# Mutating a nanobody against a ketosteroid isomerase homolog

The target, a ketosteroid isomerase homolog from Ohtaekwangia: MSTQDETQAINTLIDEYGKALNTADSQSIIDLYSDEGLFFPNHYRTINKHHLISKSGTFLKNNHFSIVFEIKDVVANGEFAFVQSTSTTTVRNLEEEKGVTKTSRDLFVLRKEQNLWKIYRYIFNDMHK

The starting nanobody, numbered sequentially along its chain: QVQLQESGGGLVQAGGSLRLSCAASGRTDDIVQMGWFRQAPGKEREFVAAVLLLIGFTYYADSVKGRFTISRDNAKNTVFLQMNSLKPEDTAVYYCAGRVPDPDSSSRSTTVYWGKGTQVTVSS

In silico complex, binder last:
Amino acid sequence: MSTQDETQAINTLIDEYGKALNTADSQSIIDLYSDEGLFFPNHYRTINKHHLISKSGTFLKNNHFSIVFEIKDVVANGEFAFVQSTSTTTVRNLEEEKGVTKTSRDLFVLRKEQNLWKIYRYIFNDMHK
Amino acid sequence: QVQLQESGGGLVQAGGSLRLSCAASGRTDDIVQMGWFRQAPGKEREFVAAVLLLIGFTYYADSVKGRFTISRDNAKNTVFLQMNSLKPEDTAVYYCAGRVPDPDSSSRSTTVYWGKGTQVTVSS
């Protein structure tokens, strides 16, 4: 595959991940992660694919979760790729009067498995305003 | 049904610190968000801080940013509010709140449960 084809496939993966999160589609979220995939939430324990599967859909719906990724850089080499992005997340406030928005920067490590890109590691941290 | 119990309130001088705790019991696996509100005499209850429990997102009222920190004990159904650089204006009853999905609903409806509150008094 050309470098342009790999970059396009990687961009598509990130877009599908954002869509799956925004529609609380737990099965699509599961399918996008490697079986060995790990998620590193802020100030929380590392979450493996199994734990993420069991909790994600209900959590996303009940908090009115919304996220937008803006890809900043993509580097692919062999069976691995690295994606730098920023994300803007909105969730319902406890008062339910308005949403609460937070900006983060993201690092994805992707691994090509059976000719498909998968999320192998995903970490984010808060951006100072 | 979820029950919330606050602790750690008290009297402290301006510039001091207090740490509030909120222990949850009952259907705690269903709690999706926890947070703190406060109410001073003669004022409406106002938001202070909250955390999304699965992913650890935190957010704060502007009046407490940089001074207060919300956190969670991963092994326990407990959230904390660390209050530093306290001011007389922080004097209030502090309430814990927890958001829980409504049972038997396919909709996005939720119920917010409230603790009984703990008094924080900041003297000048």

Every structure and binding outcome here comes from prediction, and nothing has been measured.

## CDR2 and the target's nonpolar patches

The binder's Ile55, in CDR2, rests against target Phe39 and Phe59. What is the expected binding outcome of Ile55→Asn?

Probably diminished binding, so the starting design remains the baseline, the best design so far. The variant cannot be placed reliably on the target. A polar amide is likely a poor substitute for a hydrocarbon beside two aromatic rings.

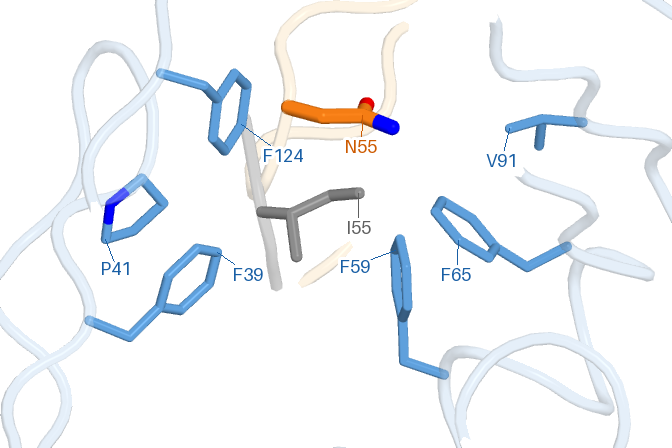
Ile55→Asn, with the old side chain gray, the new one orange, and target residues including Phe39 and Phe59 blue. These views use one predicted model apiece and draw its polar contacts as dashes; the discussion ignores those that don't recur across predictions.

Ile55 meets those two rings, while the binder's Pro101, in CDR3, touches target Asn62. With Ile55→Val/Pro101→Met, is binding tightened or loosened?

Loosened, by the look of the prediction, and the baseline stays. No dependable binding arrangement emerges. Valine may be too short for the aromatic patch, or losing proline may relax CDR3, but the two effects cannot be separated.

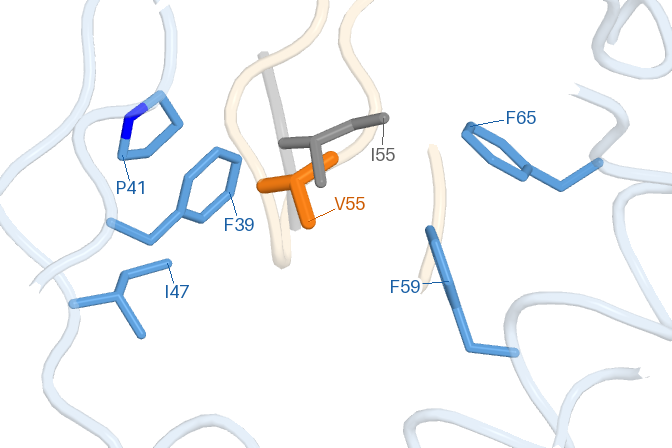
Ile55→Val near target Phe39, Phe59 and Phe65.

The binder's Tyr59 lies against target Asn93 and Val100 and hydrogen-bonds to the backbone of target Leu94. How does binding shift, if at all, with Tyr59→Asp?

Predicted binding shifts downward, so tyrosine stays. The new contacts are uncertain, but aspartate probably lacks both the surface to cover this stretch and the reach to make the same hydrogen bond.

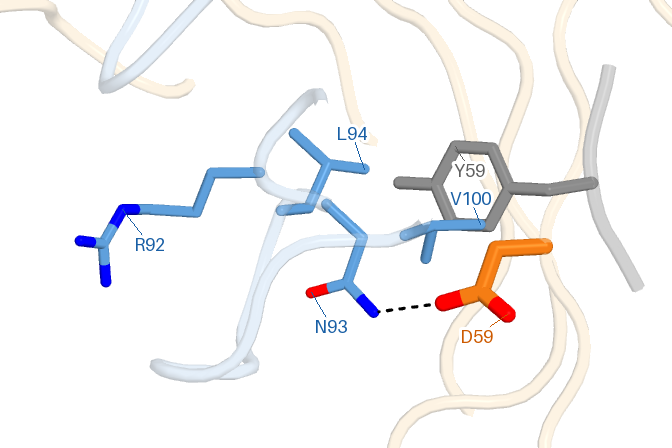
Tyr59→Asp beside target Asn93, Leu94 and Val100.

The binder's Leu54 sits among target Ile47, Lys55 and Phe59. What should we expect from Leu54→Met?

Predicted binding is about unchanged, and the baseline keeps leucine. Methionine holds the same partners and also reaches target Ser56. One flexible nonpolar chain seems to serve much like another here, and the extra contact brings no evident benefit.

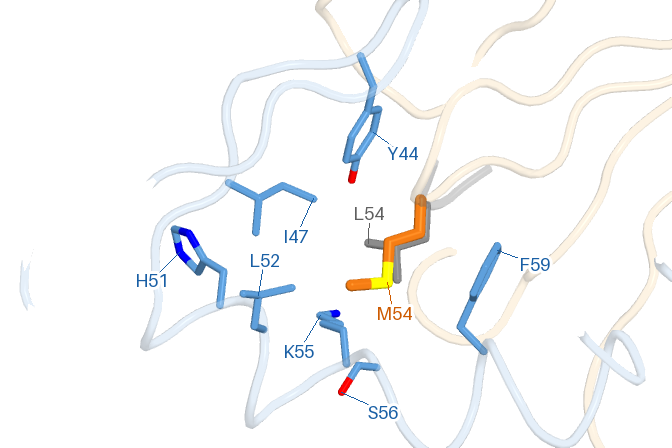
Leu54→Met among target Ile47, Lys55, Ser56 and Phe59.

## CDR3 and CDR2 along the target's helix and strands

In CDR3, the binder's Thr110 touches target Asn62 and hydrogen-bonds to target Arg92. Does Thr110→Ile tighten or loosen binding?

It loosens it, according to the prediction, and is not kept. The variant's position on the target is unclear. Isoleucine is branched like threonine but has no hydroxyl, so it probably gives up a hydrogen bond in polar surroundings.

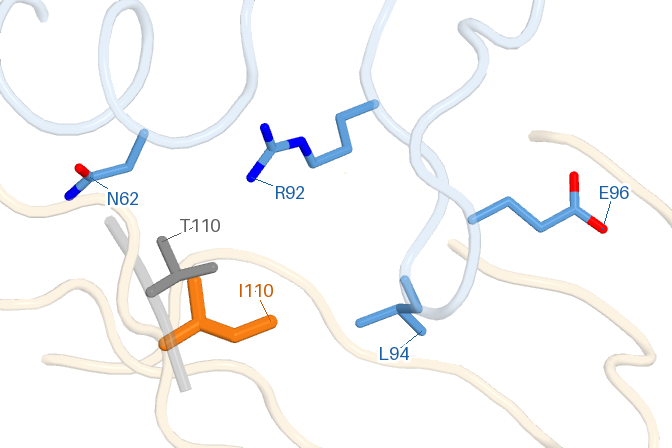
Thr110→Ile near target Asn62, Arg92 and Glu96.

The binder's Leu52, in CDR2, contacts target Phe59, Asn63 and Val91, while its Gly56 only grazes target Asn42. Which way, if any, does binding move with Leu52→Phe/Gly56→Gln?

Computed binding moves downward, leaving the baseline in place. Without a trustworthy complex, the cause is open: phenylalanine may crowd its neighbors, or glutamine may strain a turn that suits glycine.

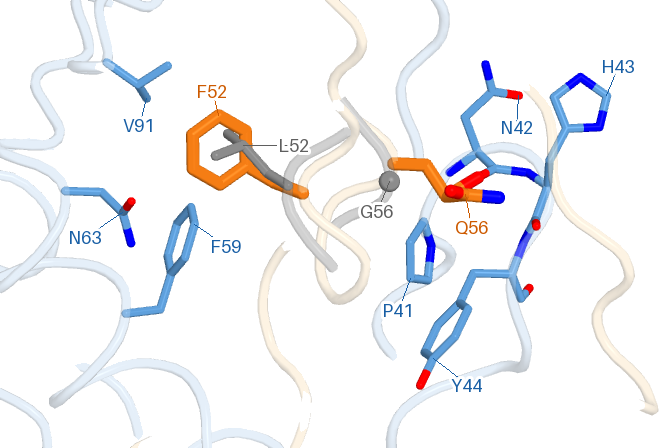
Leu52→Phe/Gly56→Gln with target Asn42, Phe59, Asn63 and Val91.

The binder's Phe57, also in CDR2, leans on target Thr89, Lys102 and Phe124. What is the likely outcome of Phe57→Trp?

Binding is expected to stay about the same, and phenylalanine remains. Tryptophan meets the same target residues, suggesting that the site has room for a larger ring but gains little from it.

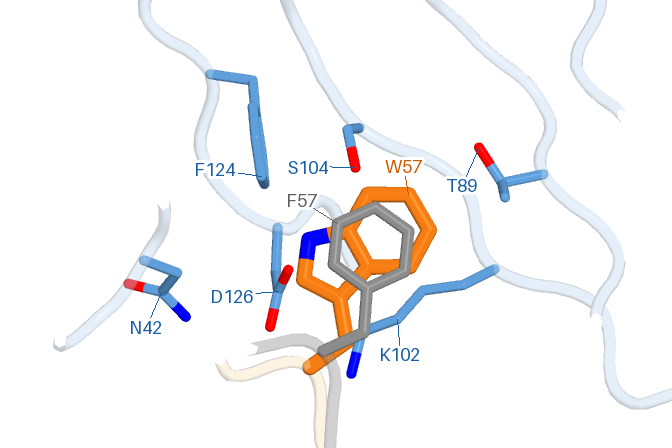
Phe57→Trp against target Thr89, Lys102 and Phe124.

In CDR3, the binder's Ser107 brushes target Asn62. Its neighbor Arg108 touches target His64 and uses its own backbone to hydrogen-bond to target Arg92. With Ser107→Thr/Arg108→Trp, is binding tighter or looser?

Looser, as modelled, so both mutations are dropped. The prediction settles on no clear arrangement. A bulky tryptophan or a branched threonine could disturb the loop and its backbone hydrogen bond, but neither is tested alone.

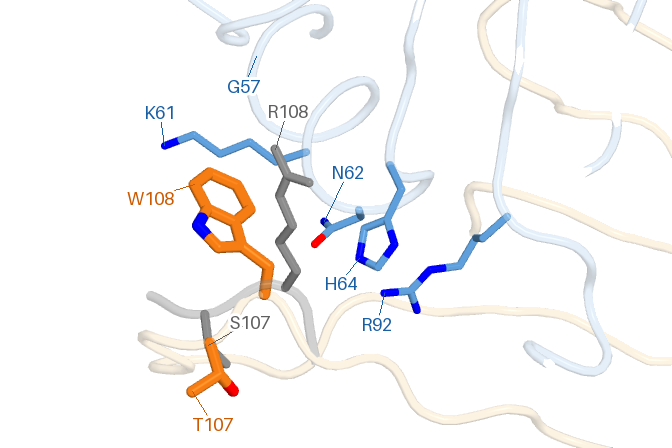
Ser107→Thr/Arg108→Trp, laid onto the earlier design's pose, near target Asn62, His64 and Arg92.

The baseline still has Phe57 against target Thr89, Lys102 and Phe124, and Arg108 against target His64 and Arg92. Does binding shift with Phe57→Tyr/Arg108→Asn?

It does not shift appreciably in the prediction, and the baseline stands. The variant's placement is unreliable, so any explanation is tentative. Tyrosine preserves an aromatic ring, and a backbone hydrogen bond at position 108 need not depend on arginine.

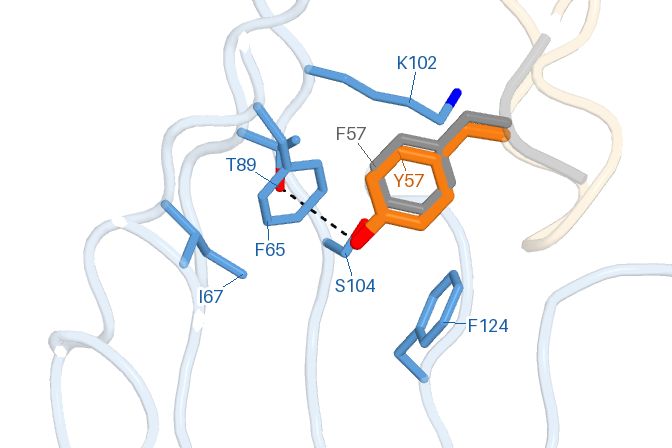
Phe57→Tyr near target Thr89, Lys102 and Phe124.

What outcome is expected when Phe57→Ile replaces the binder's ring beside target Thr89, Lys102 and Phe124 with a branched chain?

Diminished binding is predicted, and Phe57 stays. The new contacts cannot be read with confidence. Since the tryptophan and tyrosine variants hold level, this site probably needs the breadth or reach of a ring, beyond nonpolar character alone.

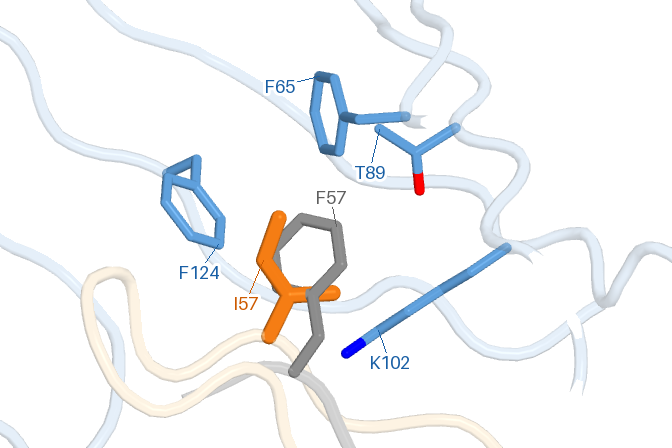
Phe57→Ile with target Phe65, Thr89, Lys102 and Phe124.

## Around the target's Phe59 and Asn63

The binder's Leu52 touches target Phe59, Asn63 and Val91, and its Leu54 touches target Ile47, Lys55 and Phe59. Is binding tightened or loosened by Leu52→Phe/Leu54→Tyr?

Loosened, going by the prediction, and neither mutation is kept. No convincing complex appears. Both variants containing Phe52 fare worse, which hints at crowding there, although each carries a second mutation that could be responsible.

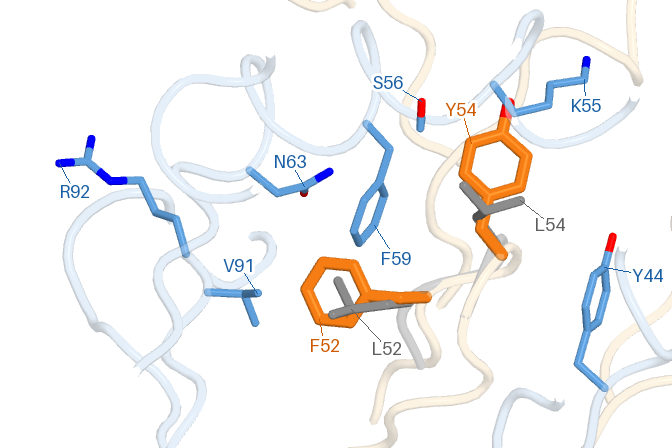
Leu52→Phe/Leu54→Tyr near target Lys55, Phe59, Asn63 and Val91.

How does binding shift, if at all, when Leu52→Val shortens the binder's side chain facing target Phe59, Asn63 and Val91?

Predicted binding shifts upward, and this variant becomes the baseline. Val52 keeps only the contact with target Phe59, while the binder's Phe57 gains one with target Val100. A smaller residue may let CDR2 settle more comfortably, which would also fit the Phe52 results. A side chain can touch less and still serve the design better.

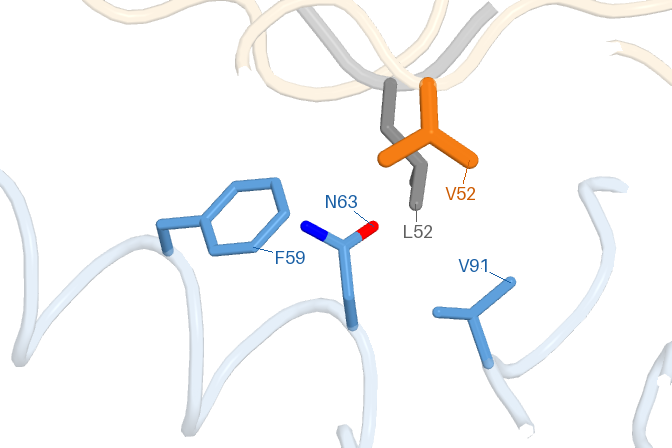
Leu52→Val beside target Phe59, Asn63 and Val91.

In this baseline, the binder's Val32, in CDR1, rests on target Asn63. What is the expected outcome of Val32→Ile?

Improved binding is predicted, so Ile32 joins Val52 in the baseline. Isoleucine retains target Asn63 and reaches Asn62 as well, probably filling spare room with its extra carbon. Elsewhere, the binder's Phe57 trades contacts with target Val91 and Val100 for one with Phe124, so the effect may not be purely local.

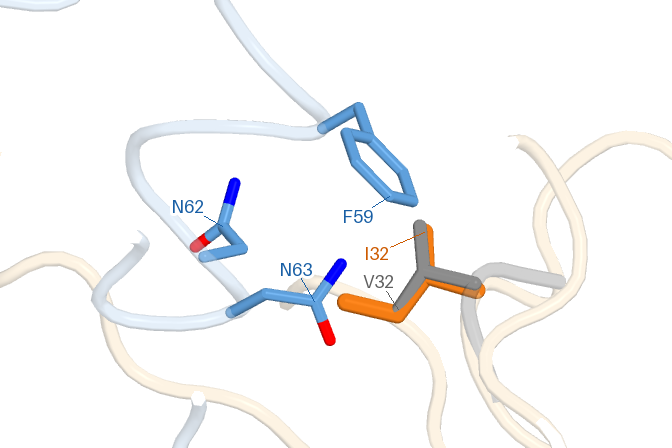
Val32→Ile beside target Phe59, Asn62 and Asn63.

## The target's Tyr44, Asn62 and Leu94 surfaces

The binder's Leu54 now contacts target Tyr44, Ile47 and Phe59, and its Pro101 lies against target Thr58 and Asn62. With Leu54→Phe/Pro101→Asn, does binding tighten or loosen?

It tightens, as computed, and both mutations are carried forward. Phe54 sits against target Ile47 and Phe59, and Asn101 hydrogen-bonds to target Asn62. The binder's Asp30 gains a salt bridge to target Lys55, and its Ile32 meets target Phe59. Meanwhile, its Phe57 swaps target Phe124 for Val91, and its Ile55 loses a backbone hydrogen bond with target Asn42. Both aromatic packing and amide pairing plausibly help, but neither mutation can claim the gain alone.

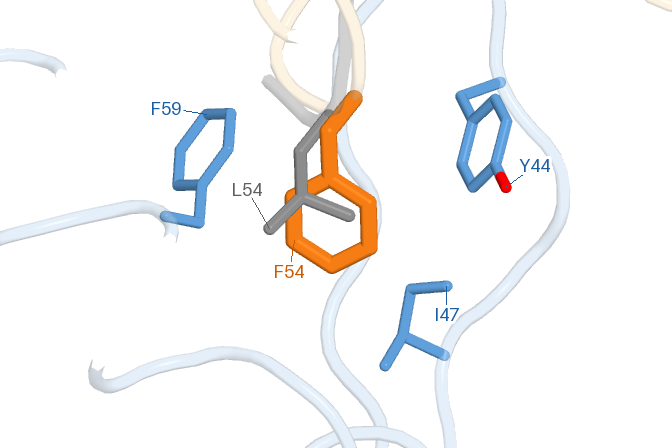
Leu54→Phe among target Tyr44, Ile47 and Phe59.

The binder's Leu53, in CDR2, hardly reaches target Phe59, and its Val112, in CDR3, only skims target Leu94. Does Leu53→Glu/Val112→Leu shift binding, and which way?

Modelled binding shifts upward, and the pair enters the baseline. Glu53 hydrogen-bonds to target Tyr44, and Leu112 presses against target Leu94. The binder's Gln33 also gains contact with Leu94, and its Thr110 hydrogen-bonds to target Glu96. Binder Arg99 no longer sits close to the like-charged target Arg92, although the Asp30 salt bridge and Phe57's contact with target Val91 disappear. Two underused positions seem to find partners, but their separate contributions are unknown.

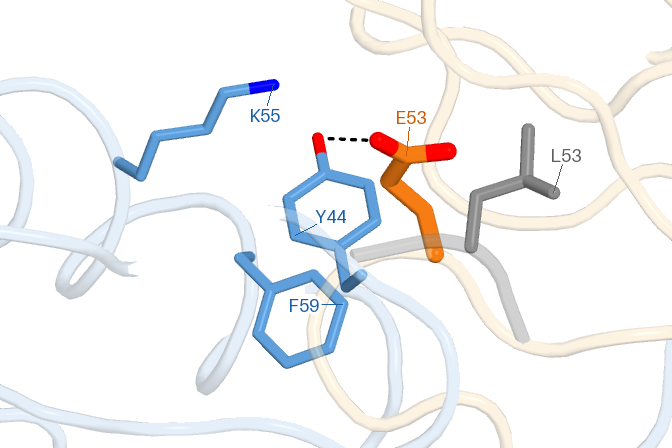
Leu53→Glu near target Tyr44, Lys55 and Phe59.

The binder's Ser109, in CDR3, makes only glancing contact with target Asn62. What binding outcome should we expect from Ser109→Pro?

Essentially unchanged binding is predicted, so serine stays. Proline touches Asn62 just as lightly. The loop apparently tolerates a stiffer residue here without profiting from it.

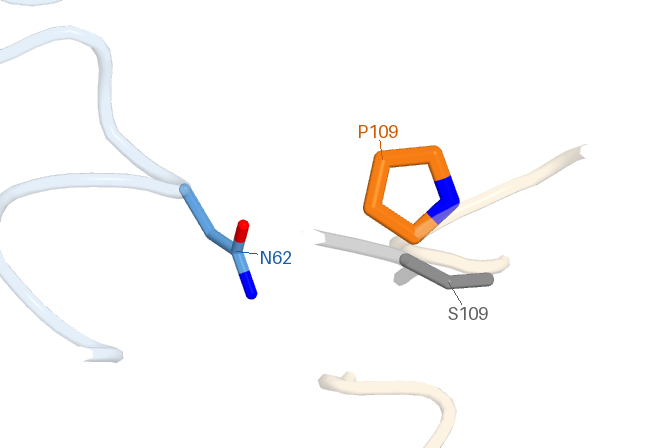
Ser109→Pro beside target Asn62.

## The whole interface

The best design carries Val32→Ile/Leu52→Val/Leu53→Glu/Leu54→Phe/Pro101→Asn/Val112→Leu. It is predicted to bind far better than the starting nanobody, and its interface is modelled with confidence.

Its sequence: QVQLQESGGGLVQAGGSLRLSCAASGRTDDIIQMGWFRQAPGKEREFVAAVVEFIGFTYYADSVKGRFTISRDNAKNTVFLQMNSLKPEDTAVYYCAGRVNDPDSSSRSTTLYWGKGTQVTVSS

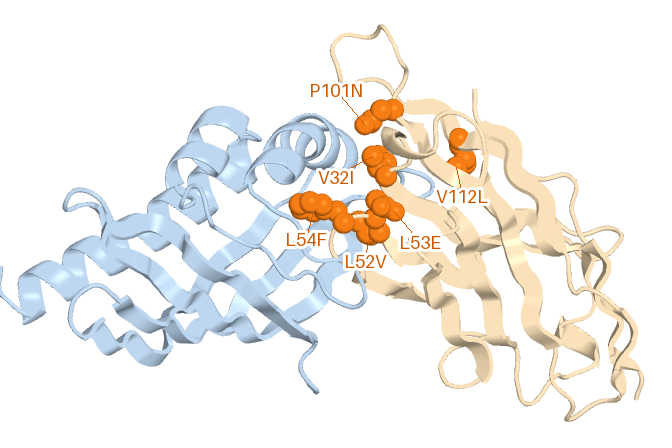
The final complex, with the target pale blue, the binder pale orange, and side chains that differ from the start as orange spheres.

The predictions favor a fitted nonpolar cluster around target Phe59, formed by the binder's Ile32, Val52, Phe54 and Ile55. Size matters in both directions: isolated mutations support a larger residue at 32 and a smaller one at 52. Position 54 accepts leucine or methionine, and phenylalanine belongs to a favorable pair. Binder position 57 appears to need an aromatic ring against target Thr89 and Lys102.

A second cluster surrounds target Leu94, which meets the binder's Gln33, Phe37, Ala50 and Leu112, while binder Tyr59 and Arg99 hydrogen-bond to its backbone. Polar partners complete the modelled interface: binder Gln33 pairs with target Asn63, Glu53 with target Tyr44, Asn101 with target Asn62, and both Arg99 and Thr110 with target Glu96. The support for Glu53, Phe54, Asn101 and Leu112 comes only from paired mutations.

The predictions disfavor asparagine at binder position 55, isoleucine at 57 or 110, aspartate at 59 and, less certainly, phenylalanine at 52. Overall, they favor nonpolar side chains sized to fit around target Phe59 and Leu94, rings at binder positions 57 and 59, and hydrogen-bonding groups facing the polar residues nearby.